The target was the phosphate-specific transport system accessory protein PhoU from Acidobacteriota.

Target sequence: MATPVKSVEGVEQDALLNYLTSMASAVEGAVNKSLDALLGQKDLEAIRLAGEVFRLEPRINEMETIIDDYAVRLLRGGSLPEEEVRLIVAALKITNDLERMGDLAVNIAERVISLTNMLKFEAPSELEPMGAAVRATVNKSLRALISRNVELAGEVLRSDDVVDSYRDQLTERLLTDMTQDPTRVDPNMQLVLAVRYLERIADHSTNIVEDIIFWVSGLNVRRGRGRTLADASRRVMENS

Starting minibinder sequence: ESEESFKERFYYASSKYAEKSQEIRERIKSLNQSDDNDDETDEEFEELLEMYKKLLKKFIREMEEEEEE

The two are predicted to dock like this:
Amino acid sequence: MATPVKSVEGVEQDALLNYLTSMASAVEGAVNKSLDALLGQKDLEAIRLAGEVFRLEPRINEMETIIDDYAVRLLRGGSLPEEEVRLIVAALKITNDLERMGDLAVNIAERVISLTNMLKFEAPSELEPMGAAVRATVNKSLRALISRNVELAGEVLRSDDVVDSYRDQLTERLLTDMTQDPTRVDPNMQLVLAVRYLERIADHSTNIVEDIIFWVSGLNVRRGRGRTLADASRRVMENS
Amino acid sequence: ESEESFKERFYYASSKYAEKSQEIRERIKSLNQSDDNDDETDEEFEELLEMYKKLLKKFIREMEEEEEE
Repeated sequence: MATPVKSVEGVEQDALLNYLTSMASAVEGAVNKSLDALLGQKDLEAIRLAGEVFRLEPRINEMETIIDDYAVRLLRGGSLPEEEVRLIVAALKITNDLERMGDLAVNIAERVISLTNMLKFEAPSELEPMGAAVRATVNKSLRALISRNVELAGEVLRSDDVVDSYRDQLTERLLTDMTQDPTRVDPNMQLVLAVRYLERIADHSTNIVEDIIFWVSGLNVRRGRGRTLADASRRVMENS
Repeated sequence: ESEESFKERFYYASSKYAEKSQEIRERIKSLNQSDDNDDETDEEFEELLEMYKKLLKKFIREMEEEEEE
């Protein structure tokens, strides 16, 4: 029995996947810390958590650069099998979404720092379940990425609208409260921004799972929403 | 002046600009529901929200000036 021999491109593909996994872990850490800071008391712990998010940002950006360089090296190798092309295309698209999620986590941490400088306020009760929904979506999408699990990817697609609904409800309430209570103007401005950034993080997680499905199965599912996405997810599971 | 009375005066003053504030809110809603997800739409959203804040802060200043009369 012949032992498989990895080419130079095969060794670099393993490194590409390892950096992608490392980047995903750093991004999830940043998202979770920004959410902990947003949902917790606005005290020294919130500032510490925001500082941890800020320190992760340059590492995430470095990982993006490394992945981009590896992808270029692999593409320079010439005629690649379709599976390797799908891997490289997916890696570049996922890396872009991961970097955007990292940037959004930083934006949330900046909103938290602003909130620590304000008088005490109460956040709307819907913020906590929105945060839980975003955290679950991010966790599932990145676990699906790390394990190449299309079933987990499908779960994310089926829950795509939950975070949007929280965003709409919270934004309307926060903006309305600003017109009824002037003490709400400054803190609610920061919370509206945070709510938008949370929803954008969830959108990028959805993009990532679409790219995982493309990578694993060759199906392109980015064009559909709702019923179409559910159909594509079902077909992937049936074919895998 | 009681906190509750001030809030009522603030709400009354802010309703004077209801059409302007509603226009900004509709633009904010439109950007949130856009399929676009890039830095430029984030910047536009931030600008609209800052306009909304400035409009409401103008109401606060107008109420403070009325109090001194």

No binding was measured, and every structure and outcome described here is a prediction.

## Mutant 1

Three mutations were made to the binder: phenylalanine 6 to isoleucine, asparagine 32 to tryptophan and tyrosine 52 to tryptophan. Predicted binding declined relative to the reference, the best design so far, which remained the starting sequence. Ile6 only grazed target Pro182, against which Phe6 had packed. Trp32 gained contacts but gave up the hydrogen bond to target Arg196, and Trp52 lost the one to the backbone of target Leu175. Extra bulk apparently did not compensate.

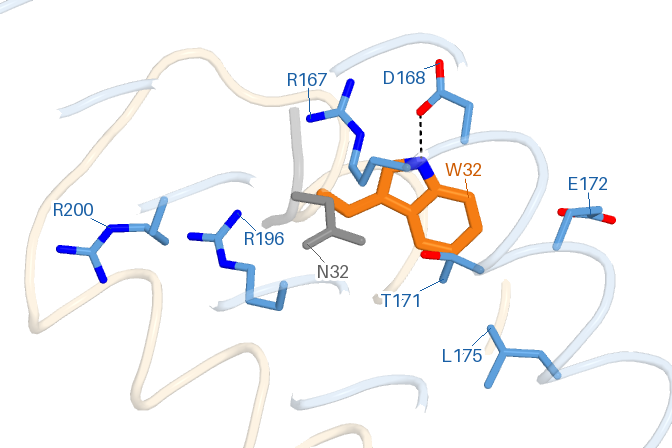
Asparagine 32 to tryptophan near target Arg167, Asp168 and Arg196, with the old side chain gray, the new orange and target residues blue. Only one of the repeated predictions is pictured each time, with dashes for its possible hydrogen bonds; the text counts only contacts that most of the models share.

## Mutant 2

On prediction, mutating phenylalanine 10 to tryptophan, arginine 25 to serine and tyrosine 52 to valine made binding far weaker. Trp10 still lay against the target, but Ser25 lost the hydrogen bond to target Thr176 and Val52 that to the Leu175 backbone. Both shorter side chains stopped packing on target Leu175, suggesting that this hydrophobic residue needed covering.

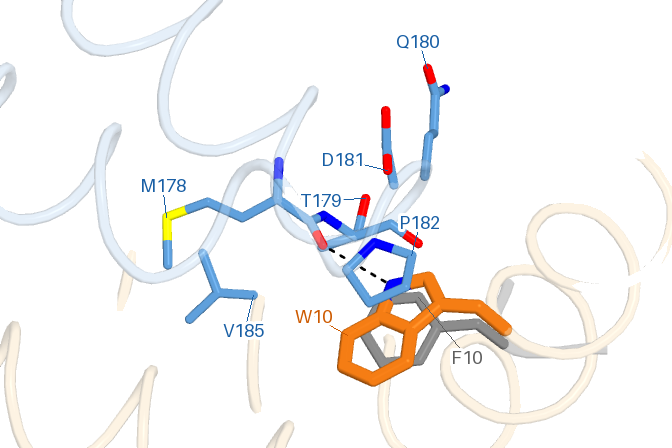
Phenylalanine 10 to tryptophan beside target Met178, Pro182 and Val185.

## Mutant 3

With phenylalanine 6 to leucine, leucine 31 to alanine and aspartate 38 to isoleucine, computed affinity was lowered. Binder positions 31 and 38 had been marginal to the interface. The likelier costs were the lost packing of position 6 on target Pro182 and the loss of the hydrogen bond from binder Thr41 to target Arg196.

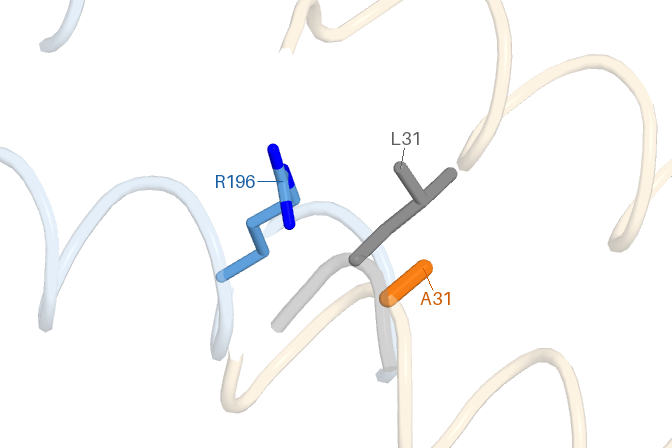
Leucine 31 to alanine near target Arg196.

## Mutant 4

The mutations were phenylalanine 6 to asparagine, serine 34 to tyrosine and aspartate 42 to tryptophan. The predicted outcome was a large decline. Trp42, in the second helix, packed against target Arg196 but could not replace the aspartate's salt bridge to it. Asn6 left target Pro182, and loop position 34 made no stable contact before or after.

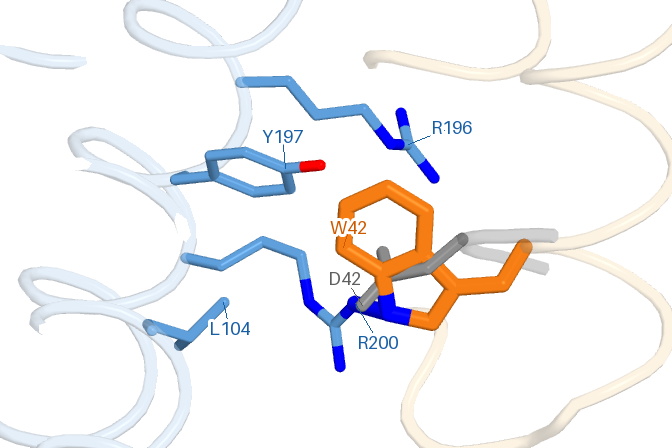
Aspartate 42 to tryptophan beside target Arg196, Tyr197 and Arg200.

## Mutant 5

Mutating phenylalanine 6 to threonine, phenylalanine 10 to leucine and leucine 56 to alanine was expected to weaken binding. Without their rings, both first-helix positions lost hold of the target around Pro182. Ala56 kept contact with target Val185 but not Met178 or Thr179. Binder Tyr17 engaged this patch instead, apparently without making up the loss.

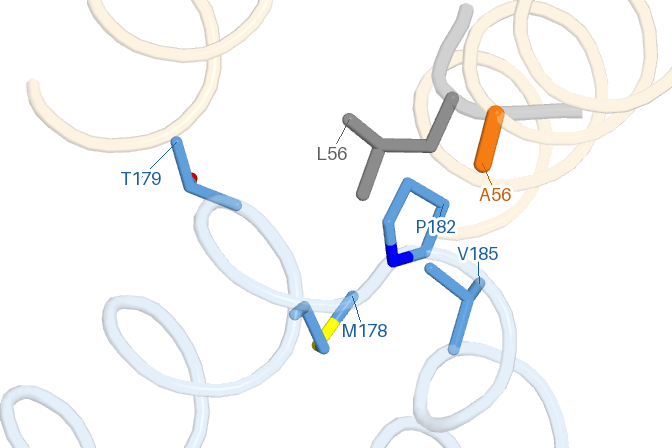
Leucine 56 to alanine near target Met178, Thr179 and Val185.

## Mutant 6

Phenylalanine 10 to leucine, serine 14 to glutamate and glutamate 46 to leucine left modelled affinity about the same. Leu10 and Glu14 disengaged, forfeiting the ring's packing and the serine's hydrogen bond to the backbone of target Thr179. Leu46 exchanged a hydrogen bond to target Tyr197 for packing on Leu193, and binder Tyr17 bonded to target Thr179. These gains may have offset the losses.

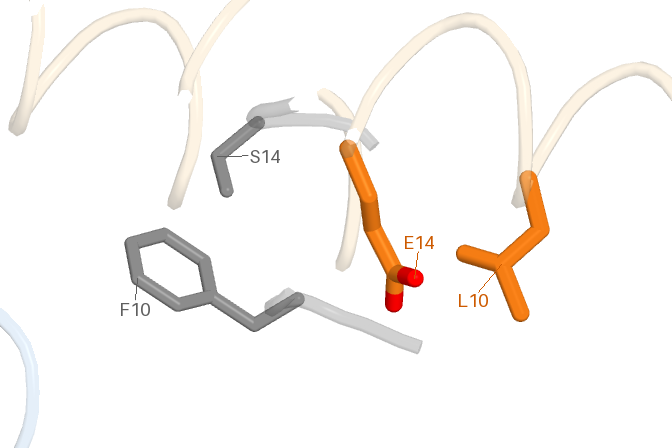
Phenylalanine 10 to leucine and serine 14 to glutamate, with the old binder laid onto the new pose and no target residue close enough to draw.

## Mutant 7

The binder received leucine 31 to aspartate, asparagine 32 to aspartate and glutamine 33 to leucine. Predicted binding declined sharply. Asn32 had hydrogen-bonded to target Arg167 and Arg196, while its neighbors were peripheral. The mutant could not be placed reliably on the target, so contacts could not explain the result.

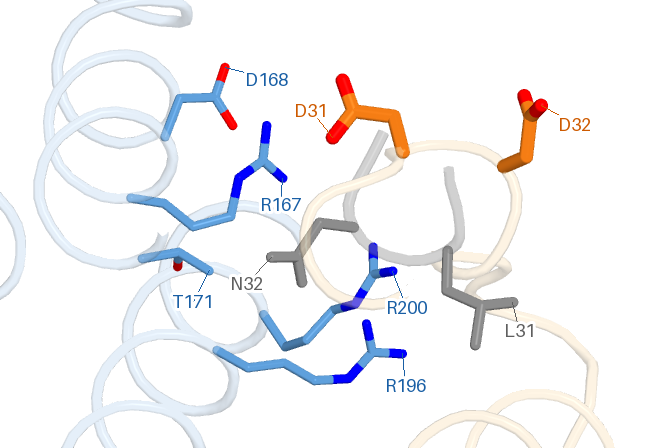
Asparagine 32 to aspartate and leucine 31 to aspartate, laid onto the earlier pose near target Arg167, Asp168 and Arg196.

## Mutant 8

In the model, glutamate 46 to arginine, leucine 49 to valine and lysine 53 to histidine made binding stronger, and this mutant became the reference. Arg46 packed on target Leu193, despite nearby like charge from target Arg111. Val49 retained the leucine's contacts with target Met189, Val192 and Leu193. His53 replaced a salt bridge to target Asp186 with a hydrogen bond and added packing on Val185. A closer fit along this hydrophobic face was a plausible cause, though no mutation was tested alone.

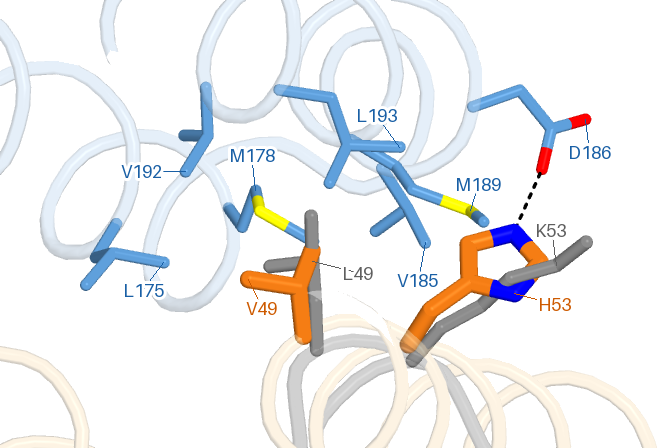
Leucine 49 to valine and lysine 53 to histidine against target Val185, Asp186, Met189, Val192 and Leu193.

## Mutant 9

With phenylalanine 10 to tyrosine, arginine 46 to lysine and glutamate 50 to alanine, computed affinity was essentially unchanged. Tyr10 kept the aromatic packing and added a hydrogen bond to the backbone of target Met178. Lys46 still packed on target Leu193, and position 50 remained marginal. The existing interface thus appeared largely preserved.

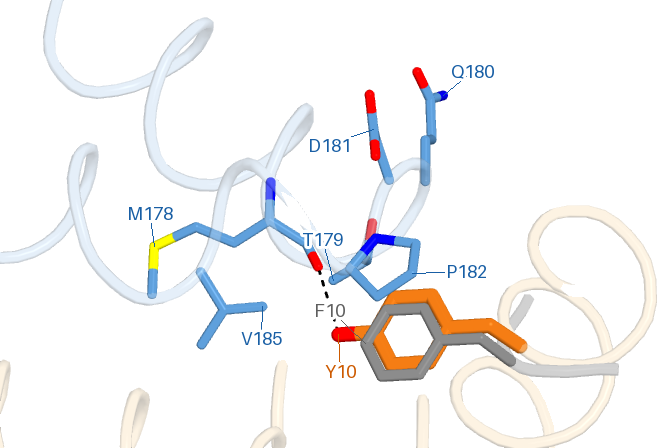
Phenylalanine 10 to tyrosine along target Met178 to Pro182.

## Mutant 10

The mutations were lysine 7 to glutamate, leucine 31 to alanine and threonine 41 to valine. The predicted outcome was a decline. Glu7 put negative charge beside target Asp181, where lysine had formed a salt bridge. Val41, lacking a hydroxyl, lost the hydrogen bond to target Arg196. Either could have outweighed the new backbone bond from Ala31 to that arginine.

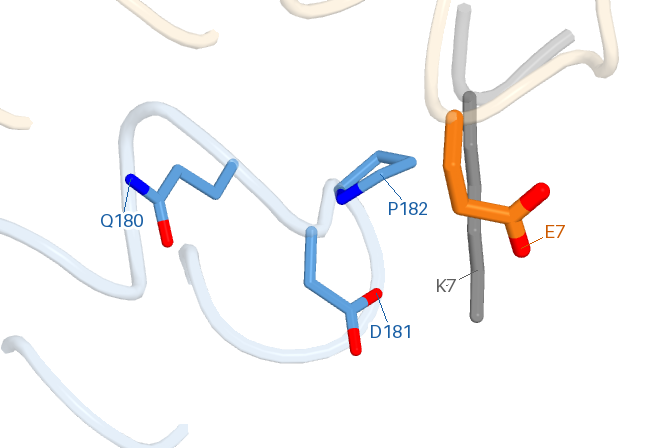
Lysine 7 to glutamate beside target Asp181.

## Mutant 11

Mutating phenylalanine 45 to leucine, glutamate 50 to alanine and leucine 56 to glutamine was predicted to weaken binding. Leu45 no longer reached target Val192 or Leu193, and Ala50 lost an already faint contact. Polar Gln56 bonded to the backbone of target Pro182 but left Met178 and Thr179. The binder shifted, and its Arg25 lost its links to target Glu172 and Thr176, suggesting that hydrophobic packing had helped to set the pose.

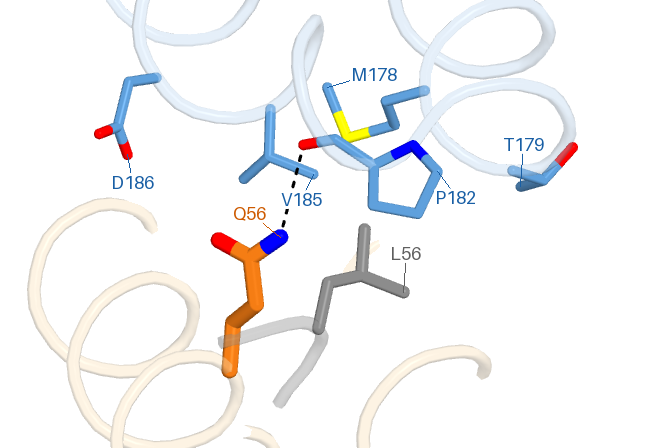
Leucine 56 to glutamine near target Met178, Pro182 and Val185.

## Mutant 12

Lysine 7 to aspartate, asparagine 37 to glutamine and threonine 41 to serine neither raised nor lowered modelled affinity appreciably. Ser41 kept the hydrogen bond to target Arg196, while Gln37 traded its bond to that residue for a backbone bond to target Arg200. Asp7 lost the salt bridge to target Asp181 but, unlike the longer glutamate, stayed clear of its charge. That bridge therefore seemed dispensable.

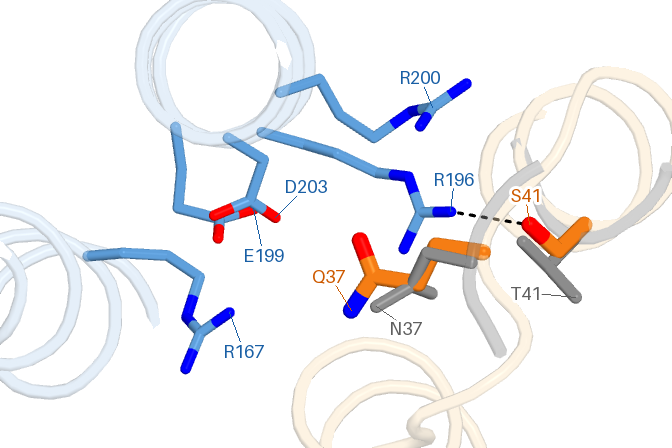
Asparagine 37 to glutamine and threonine 41 to serine near target Arg196 and Arg200.

## Mutant 13

The binder received phenylalanine 6 to leucine, asparagine 32 to arginine and glutamine 33 to isoleucine. Predicted binding declined. Leu6 this time kept packing on target Pro182, and Ile33 lost only slight contacts. Arg32 formed a salt bridge with target Asp168, but sat near the like charge of Arg167 and lost the bond to Arg196. As with tryptophan, a large residue here may have fitted poorly.

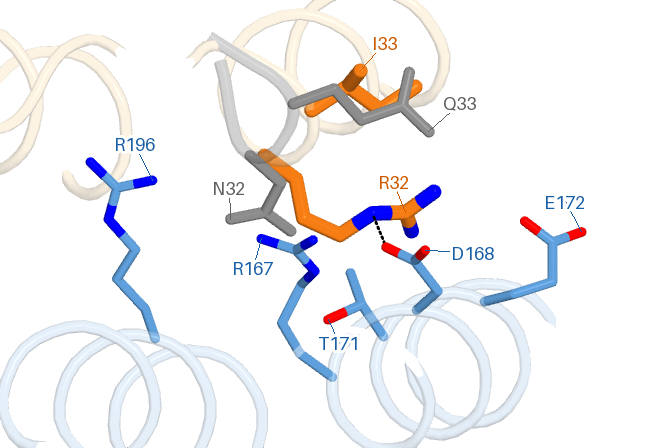
Asparagine 32 to arginine near target Arg167, Asp168 and Arg196.

## Mutant 14

On prediction, aspartate 39 to glutamate, phenylalanine 45 to tyrosine and leucine 56 to alanine strengthened binding, and the mutant became the reference. Glu39 kept the salt bridge to target Arg100 and added packing, although it approached target Asp103. Tyr45 retained target Val192 and Arg196 but left Leu193. Ala56 packed only on target Val185, while binder Phe10 gained contact with that residue and Met178. The alanine may have made room for this ring, which mutant 5 had lacked, but its contribution was not isolated.

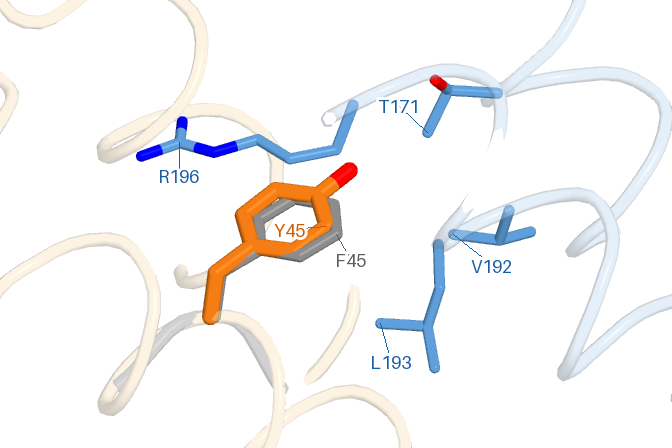
Phenylalanine 45 to tyrosine beside target Val192, Leu193 and Arg196.

## Mutant 15

With phenylalanine 10 to isoleucine, arginine 25 to lysine and aspartate 35 to proline, computed affinity was lowered. Lys25 preserved the polar links to target Glu172 and Thr176, and loop position 35 remained free. Ile10 lost all the ring's packing, and binder Phe6, Lys7 and Ser14 also lost contacts, making position 10 the likeliest cause.

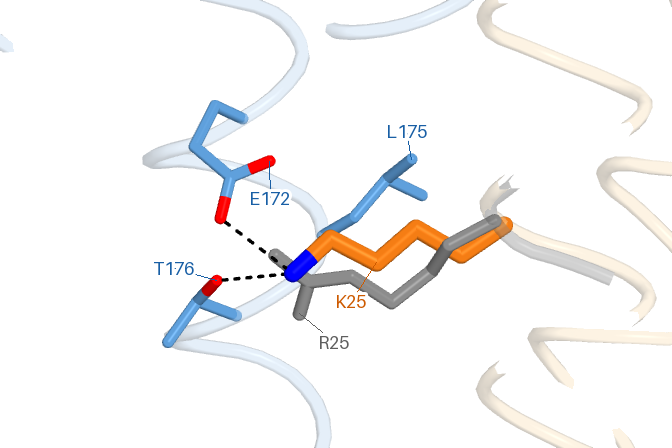
Arginine 25 to lysine near target Glu172, Leu175 and Thr176.

## What the predictions favored

The best design was mutant 14, which also carried the mutations of mutant 8. It was predicted to bind far better than the starting design, through a confidently modelled interface.

Final sequence: ESEESFKERFYYASSKYAEKSQEIRERIKSLNQSDDNDEETDEEYRELVEMYHKLAKKFIREMEEEEEE

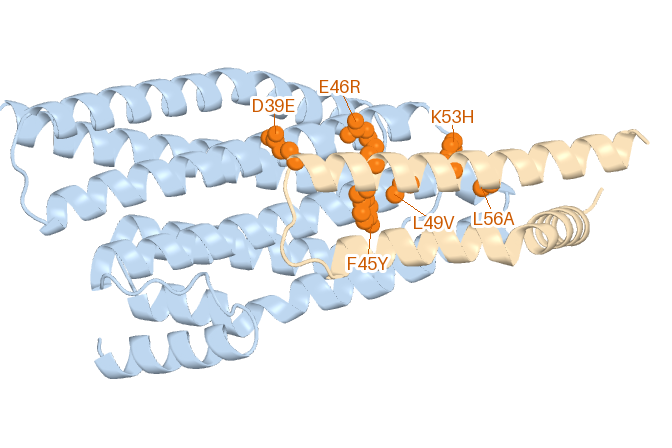
The final complex, with the target pale blue, the binder pale orange and side chains that differ from the start as orange spheres.

Because mutations came in groups, preferences at single positions remained inferences. The predictions favored aromatic residues at binder positions 6 and 10 around target Pro182, although mutant 6 tolerated losing those contacts. Target Leu175 was best covered by a long, basic residue at binder position 25 and tyrosine at 52, both also forming hydrogen bonds. The target's hydrophobic face from Val185 to Leu193 suited a ring at binder position 45, a long side chain at 46, valine at 49, histidine at 53 and, with Phe10 present, alanine at 56.

Target Arg100, Arg167, Arg196 and Arg200 favored polar partners on the binder: acids at 39 and 42, asparagine at 32 and a hydroxyl at 41. Designs fared worse in prediction when they placed bulk or charge at 32, removed the acid at 42, shortened 25 and 52, or set glutamate beside target Asp181.